The target was a bacterial esterase.

Target sequence: MPHVENDGVKIYYDSYGEGVPIVFLHPFSTNGGIWYFQTFPFAQTNHVIVIDHRGHGRSDKPATGYSIMEHADDVVAVLDALKVDRAVFVGNSIGGMIAMQLNLDHPQRVIGNLILSSGTGLGEGMPPEAGAAFQNDYIGAFGGLLEGAVSARSKRERPEILAVMKAHFSVPSNFPKHVFDAATADPNGVFAWNIKDRLSSIQAPTLVVAGEEDLATTVANNQLLADNIPGAELRVIKDVGHFYQLERPSEFNELLRGFVARVAREASLVS

Starting nanobody, numbered sequentially along its chain: QVQLQESGGGLVQPGGSLRLSCAASGTKLVFRATGWYRQAPGKERELVASINFFLRTEYAESVEGRFTISRDNVKNTLYLQMNSLKPEDTAMYYCRDFNTDSWGQGTQVTVSS

Co-folded model of the target and the binder:
Amino acid sequence: MPHVENDGVKIYYDSYGEGVPIVFLHPFSTNGGIWYFQTFPFAQTNHVIVIDHRGHGRSDKPATGYSIMEHADDVVAVLDALKVDRAVFVGNSIGGMIAMQLNLDHPQRVIGNLILSSGTGLGEGMPPEAGAAFQNDYIGAFGGLLEGAVSARSKRERPEILAVMKAHFSVPSNFPKHVFDAATADPNGVFAWNIKDRLSSIQAPTLVVAGEEDLATTVANNQLLADNIPGAELRVIKDVGHFYQLERPSEFNELLRGFVARVAREASLVS
Amino acid sequence: QVQLQESGGGLVQPGGSLRLSCAASGTKLVFRATGWYRQAPGKERELVASINFFLRTEYAESVEGRFTISRDNVKNTLYLQMNSLKPEDTAMYYCRDFNTDSWGQGTQVTVSS
């Protein structure tokens, strides 16, 4: 099983195909499997890299160390092991945060960014009442979170999405409670990480995509990114929630294919 | 089956206040994303306020600072406190459970001018 070790933490990745590298970074509490509808189609024309974040899926699950910066360092370790110099980053939610942090720490490794349903400075941690709900029924609380994150249209037209997501992601082997507790309490983790004042330093071409019905990372959260990242565009997708890549995979793939083609051309003109 | 029942609408003078309630049955609101929508005559239904599972709230620009969404998990009830009401706030108000895409029947708010 392909792993790279970073500071004693084994990070699982999948690598497929050849061509312009694309790194897919999954949302909080999921794993690389959320990119199911992207992996095979894009591996036909690109070098596809799918990473399970620390604490998730087939990666190690240390007791601490869940800052966005540590997640970004893991991605660099994977790129170095694969001898990939630069890549297009596609990040959903926390995956978008990881991509943005990587742009700050290693701008030379970035061809472009597609930031899907993300944000910065989302909160100061887990609110006490919400934390209590998770303590009483972790699996049920996660099921509710996932259910609320999918659009009304997707629930109606594709009800199987929720069943698959709960079966694959709402299990301790994928994302144990100790990781949830450590990650949500980290002062530089998924809630508290805030680079609002540094967004202007992101120079790589960036496309920000938001679901109209996303209550986890709202249109306003994504608008802030697009307003502050130089040259960034915002696309708001009607009838879509937090998981555009699953909810409307054909539309998402068309958008991504166009973006990858554009930023690859721009990189060739510069280099 | 999730059932939502709104109450607390009525006729009020400009500058007045109302508190809308949405009692839920068939589910516990503690694990849900929920919100309030409104629909004025001849207009599309619009989101007014929402509260997600993490208790994060969002408001329409037109009501921010005047309206407050809250939830009482013991009473299993969603609230909308509406202050400094304006004639433009006149609409049918609906609560929504995003998890099951369930809607209440609505409660009328009329701000006379």

All structures and outcomes below were predicted by a model rather than measured, and real binding may differ.

## Variant 1

With R56N and E58L, the nanobody was predicted to bind far worse than the starting sequence and could not be placed reliably. In its CDR2, Arg56 had hydrogen-bonded to the backbone of target Leu122, and Glu58 to target Thr218. Asparagine has less reach and a leucine side chain cannot hydrogen-bond, so both links may have been lost.

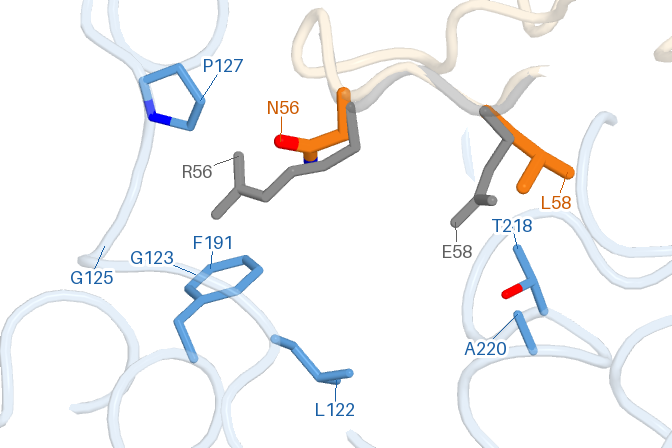
R56N and E58L overlaid on the earlier pose near target Leu122 and Thr218, with old side chains gray, new ones orange and target residues blue. Dashes in these pictures mark polar contacts in a single prediction; some don't hold up in repeat predictions, and the text doesn't count them.

## Variant 2

The CDR3 edits F98I and N99H came out behind in the prediction. Binder Phe98 had rested against target Leu215, its backbone bonded to target Lys155, while binder Asn99 had hydrogen-bonded to the backbone of target Gly144. The new pose was uncertain, but branched isoleucine and bulkier histidine may have fitted this surface less closely.

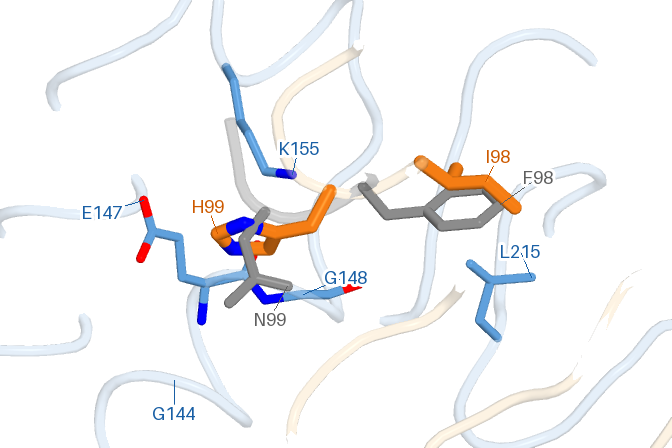
F98I and N99H with target Gly144, Lys155 and Leu215.

## Variant 3

Combining R56S with E58Y gave far worse predicted binding and no dependable pose. Serine is probably too short to replace arginine at target Leu122, and tyrosine substitutes a large neutral ring for the carboxylate at target Thr218. Either edit could have been responsible.

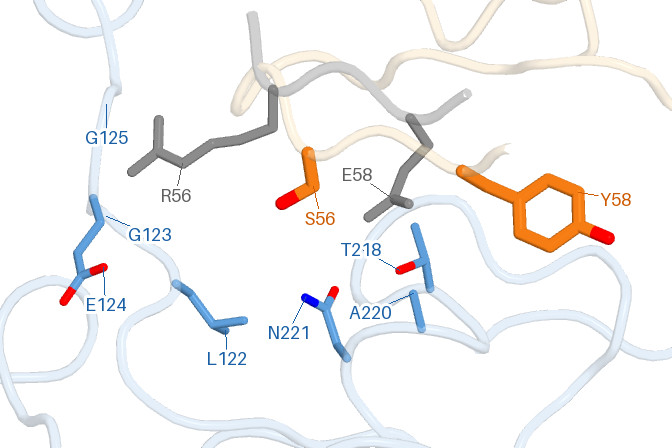
R56S and E58Y near target Leu122, Thr218 and Asn221.

## Variant 4

F53P with F98L fell far behind in the prediction, leaving the binding geometry unresolved. Binder Phe53 had covered the hydrophobic target residues Phe134 and Leu145. Proline removes the aromatic ring and constrains the backbone, plausibly disturbing CDR2, although the ring at binder position 98 was also gone.

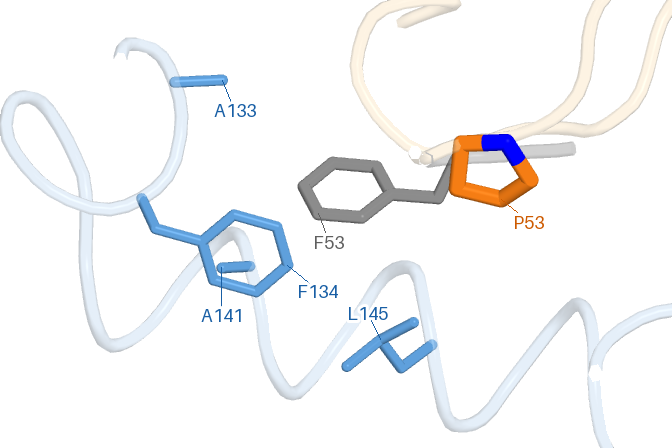
F53P beside target Phe134, Ala141 and Leu145.

## Variant 5

The variant carrying S50T and F98Y was predicted to bind far better and became the parent sequence. Binder Ser50 had only grazed target Leu215, whereas Thr50, with its extra methyl group, packed against it. Binder Tyr98 kept phenylalanine's contacts with target Lys155 and Leu215. Fuller burial of the leucine is a plausible explanation, but neither edit was tested alone.

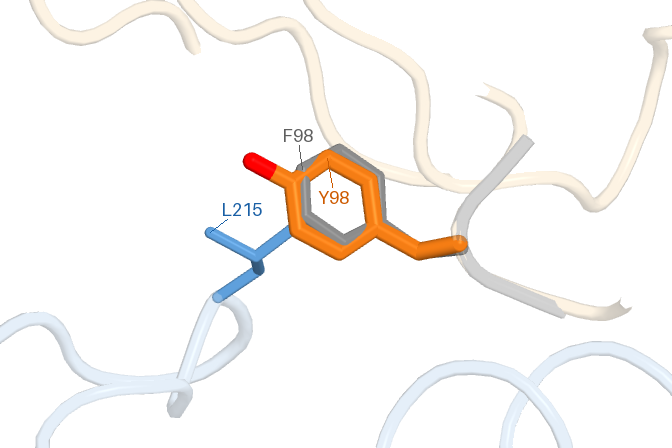
F98Y next to target Leu215.

## Variant 6

Together, F31Y, R32S, A33S and the reversion Y98F came out ahead in the prediction, and all four joined Thr50 in the parent sequence. In CDR1, Tyr31 stayed against target Gly140 and Ala141, gave up target Ala133 and gained a hydrogen bond to target Asp137, a natural partner for a hydroxyl. Binder Ser32 lost arginine's marginal contact with target Glu147, while binder positions 33 and 98 kept their partners. The gain, which cannot be assigned to one edit, came despite binder Arg56 losing a bond to the backbone of target Gly125.

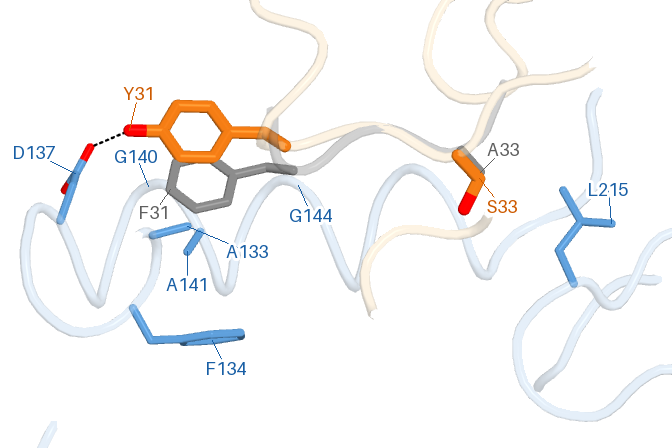
F31Y and A33S with target Asp137, Gly140, Ala141 and Leu215.

## Variant 7

Predicted binding was far worse with F54M and F98M. Binder Phe54 had sat among target Met126, Phe134, Leu145 and Phe191. Methionine there lost target Leu145 and reached target Ala130 and Gly131, while binder Met98 preserved the earlier contacts. Flexible chains may have filled these sites less well than rings. Binder Asn52 and Asn73 also lost their packing on target Leu215 and bond to target Glu129, respectively.

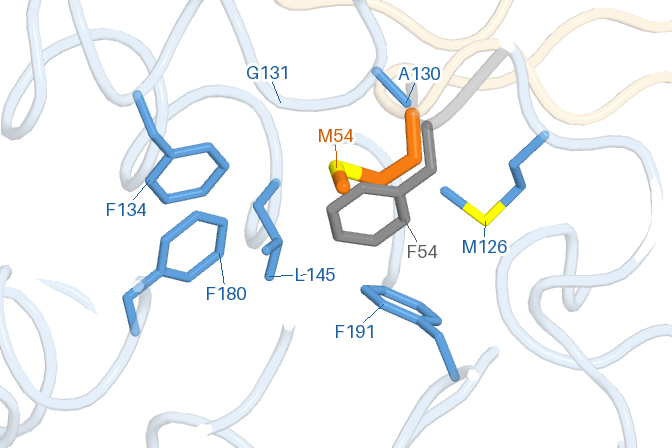
F54M among target Met126, Phe134, Leu145 and Phe191.

## Variant 8

Y31F and E58F left the design behind the parent sequence in the prediction. Without the hydroxyl, binder Phe31 no longer bonded to target Asp137. Binder Phe58 made no lasting contact where glutamate had bonded to target Thr218, suggesting that a hydrophobic ring had little to offer at this polar site.

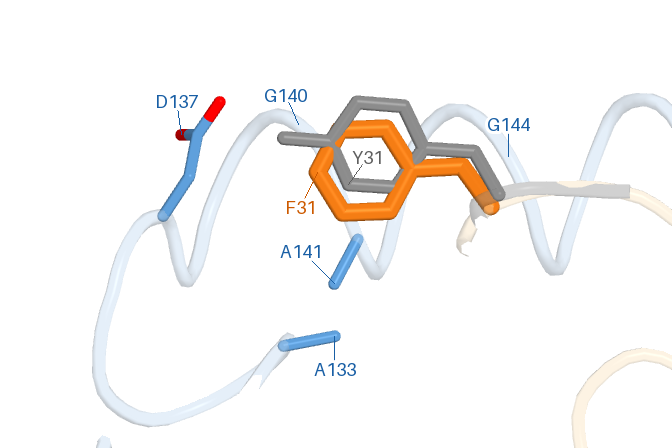
Y31F near target Ala133, Asp137 and Ala141.

## Variant 9

A variant with Y31I, S33D, R96G and D101E was predicted to bind far worse, and its placement was unreliable. Binder Ser33 had lain against target Leu215, where a charged aspartate could be costly to bury. Isoleucine also could not reproduce the bond to target Asp137, and glycine may have loosened CDR3.

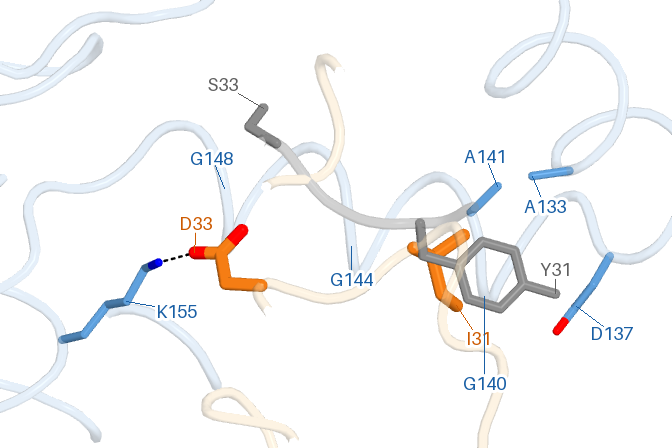
Y31I and S33D with target Asp137, Gly144 and Gly148.

## Variant 10

The pair R56Y and D101Y came out behind in the prediction. Binder Asp101 had packed only against target Ala152, whereas Tyr101 also reached target Ser151 and Lys155 and bonded to target Glu213 and the Ala152 backbone. Binder Tyr56, however, exchanged arginine's bond to target Leu122 for packing against target Met126, and binder Asn73 lost its bond to target Glu129. These losses may have outweighed the added contacts.

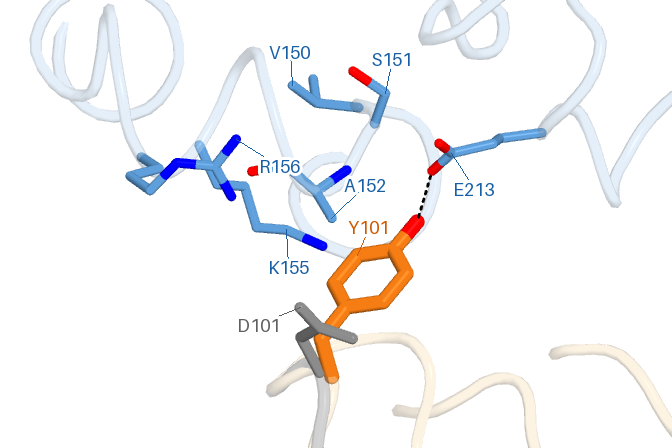
D101Y beside target Ser151, Ala152, Lys155 and Glu213.

## Variant 11

With L55I and E58N, the nanobody was expected to bind worse. Binder Ile55 met target Ala130 instead of Pro127 and Glu129, and the shorter binder Asn58 scarcely reached target Thr218. Binder Ser33 and Asn52 also stopped packing against target Leu215, suggesting that conservative edits could shift neighbouring contacts.

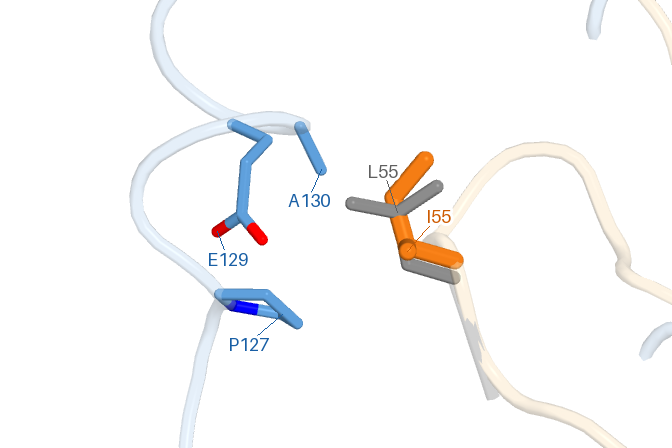
L55I near target Pro127, Glu129 and Ala130.

## Variant 12

The prediction placed F54L with D101N behind the parent sequence. Binder Leu54 retained target Met126 and Phe191 but lost Phe134 and Leu145, and binder Asn101 only brushed target Ala152. Leucine, though hydrophobic, was probably too small to span the cluster that phenylalanine had occupied.

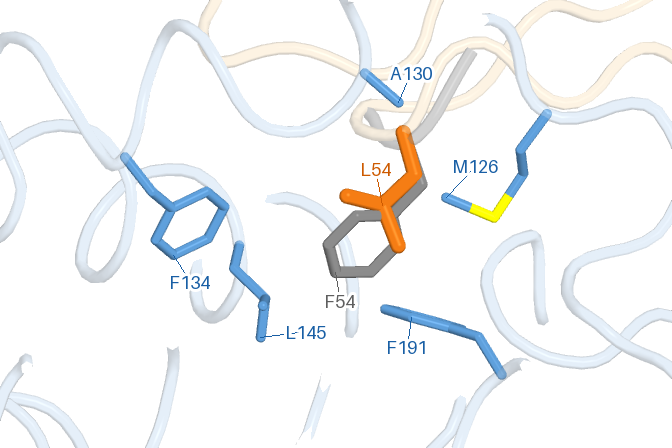
F54L among target Met126, Phe134, Leu145 and Phe191.

## Variant 13

N99T and D101H together worsened predicted binding. Binder Thr99 lost asparagine's bond to the backbone of target Gly144, and the backbone bond to target Lys155 passed from binder position 98 to 99. Binder His101 still met target Ala152. Asparagine's amide may be better suited to reaching the backbone exposed by the glycines of this target helix.

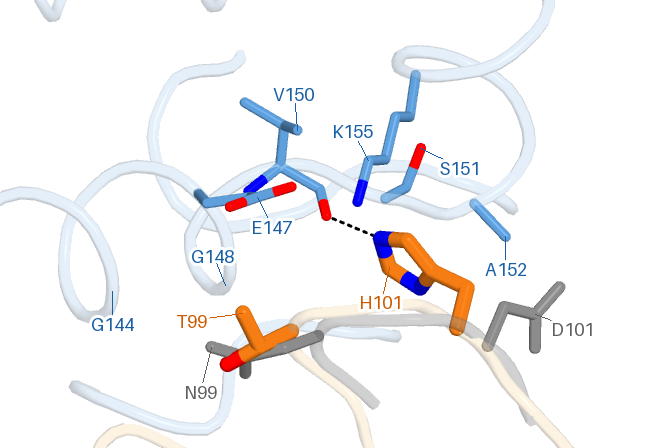
N99T and D101H along target Gly144, Glu147, Ala152 and Lys155.

## Variant 14

The design bearing Y31F and F98M was predicted to bind worse. Binder Phe31 kept its packing against target Gly140 and Ala141 but lost the bond to Asp137, while binder Met98 retained phenylalanine's partners. The missing hydroxyl, the missing ring or both could have mattered.

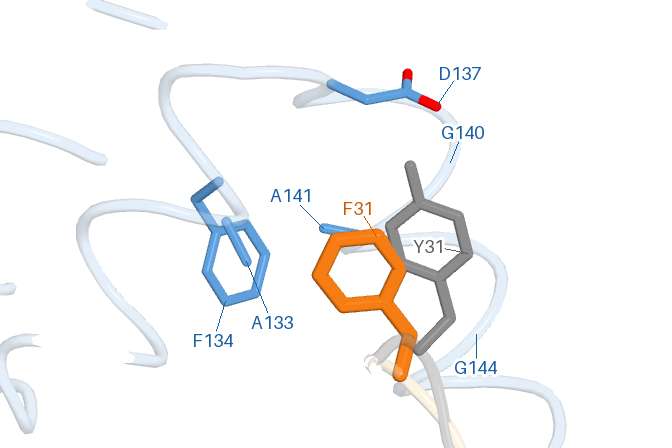
Y31F beside target Asp137, Gly140 and Ala141.

## Variant 15

F53Y, E58L, R96Q and F98Y jointly came out far behind in the prediction, without a trustworthy pose. Binder Tyr98 had been tolerated earlier, which points tentatively to the other edits. Binder Tyr53 added a hydroxyl where phenylalanine had faced nonpolar target Phe134, Ala141 and Leu145, and binder Leu58 lacked the group that had bonded to target Thr218.

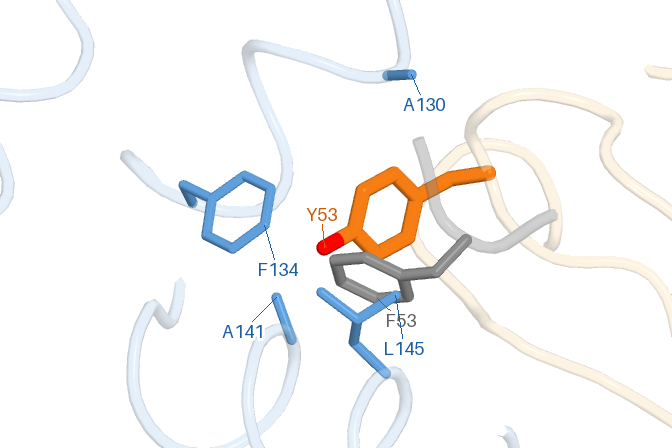
F53Y with target Phe134, Ala141 and Leu145.

## Variant 16

Far worse binding was predicted for Y31N, N52Y, R56K and F98E, and the complex could not be modelled with confidence. The edits replaced side chains that had bonded to target Asp137 and the backbones of target Leu215 and Leu122. Binder Glu98 also put a charge where a ring had covered target Leu215, probably a poor match.

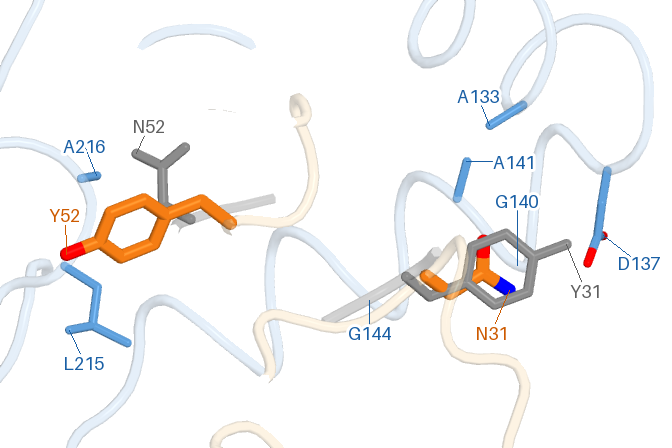
Y31N and N52Y near target Asp137, Leu215 and Ala216.

## Variant 17

Y31D with F98W came out ahead in the prediction, and both edits were kept. Binder Trp98 maintained the contacts with target Lys155 and Leu215 and added a hydrogen bond to the backbone of target Glu213, presumably through its indole NH. Binder Asp31 only skimmed target Ala133 and Gly144, so the bond to target Asp137 was dispensable here, as was the lost bond between binder Asn73 and target Glu129. Binder Phe54 gained target Gly131 and Phe180, and binder Arg56 bonded to target Asn221. The contacts point toward tryptophan, although its effect was not isolated.

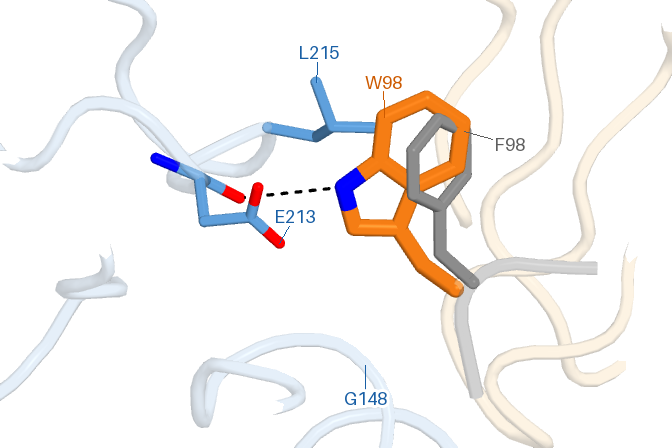
F98W with target Gly148, Glu213 and Leu215.

## The resulting design

Variant 17 was the best design overall and was predicted to bind far better than the starting nanobody, from which it differed by F31D, R32S, A33S, S50T and F98W.

Final sequence: QVQLQESGGGLVQPGGSLRLSCAASGTKLVDSSTGWYRQAPGKERELVATINFFLRTEYAESVEGRFTISRDNVKNTLYLQMNSLKPEDTAMYYCRDWNTDSWGQGTQVTVSS

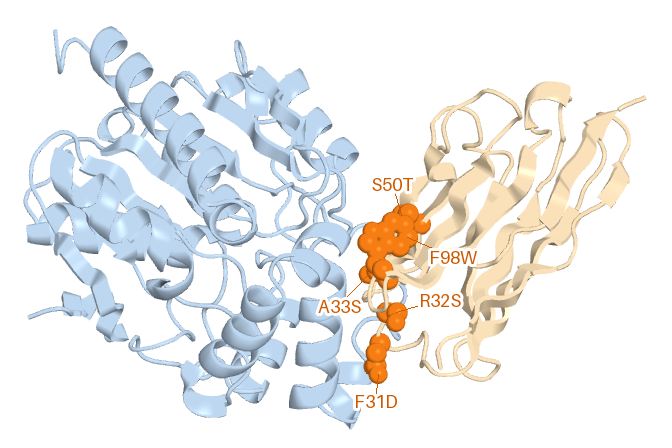
The final complex, with the target pale blue, the binder pale orange and side chains that differ from the start as orange spheres.

Because edits always came in groups, the preferences at single positions are inferences. The predictions favored phenylalanines at binder positions 53 and 54, against the hydrophobic patch around target Phe134, Leu145 and Phe191. They also favored surrounding target Leu215 with compact, neutral binder residues (Ser33, Thr50 and Asn52) and an aromatic residue at 98, tryptophan in the best design.

Polar side chains completed the confidently modelled final interface. Binder Arg56 bonded to target Leu122 and Asn221, binder Glu58 to target Asn221, and binder Asn99 to target Gly144, while binder Arg96 and Asp101 formed salt bridges with target Glu213 and Lys155, respectively. Binder position 31 accepted tyrosine or, alongside Trp98, aspartate. The predictions disfavored variants that removed the binder's aromatic rings at 53, 54 or 98, replaced its Arg56, Glu58, Asn99 or Asp101, or brought a charge against target Leu215.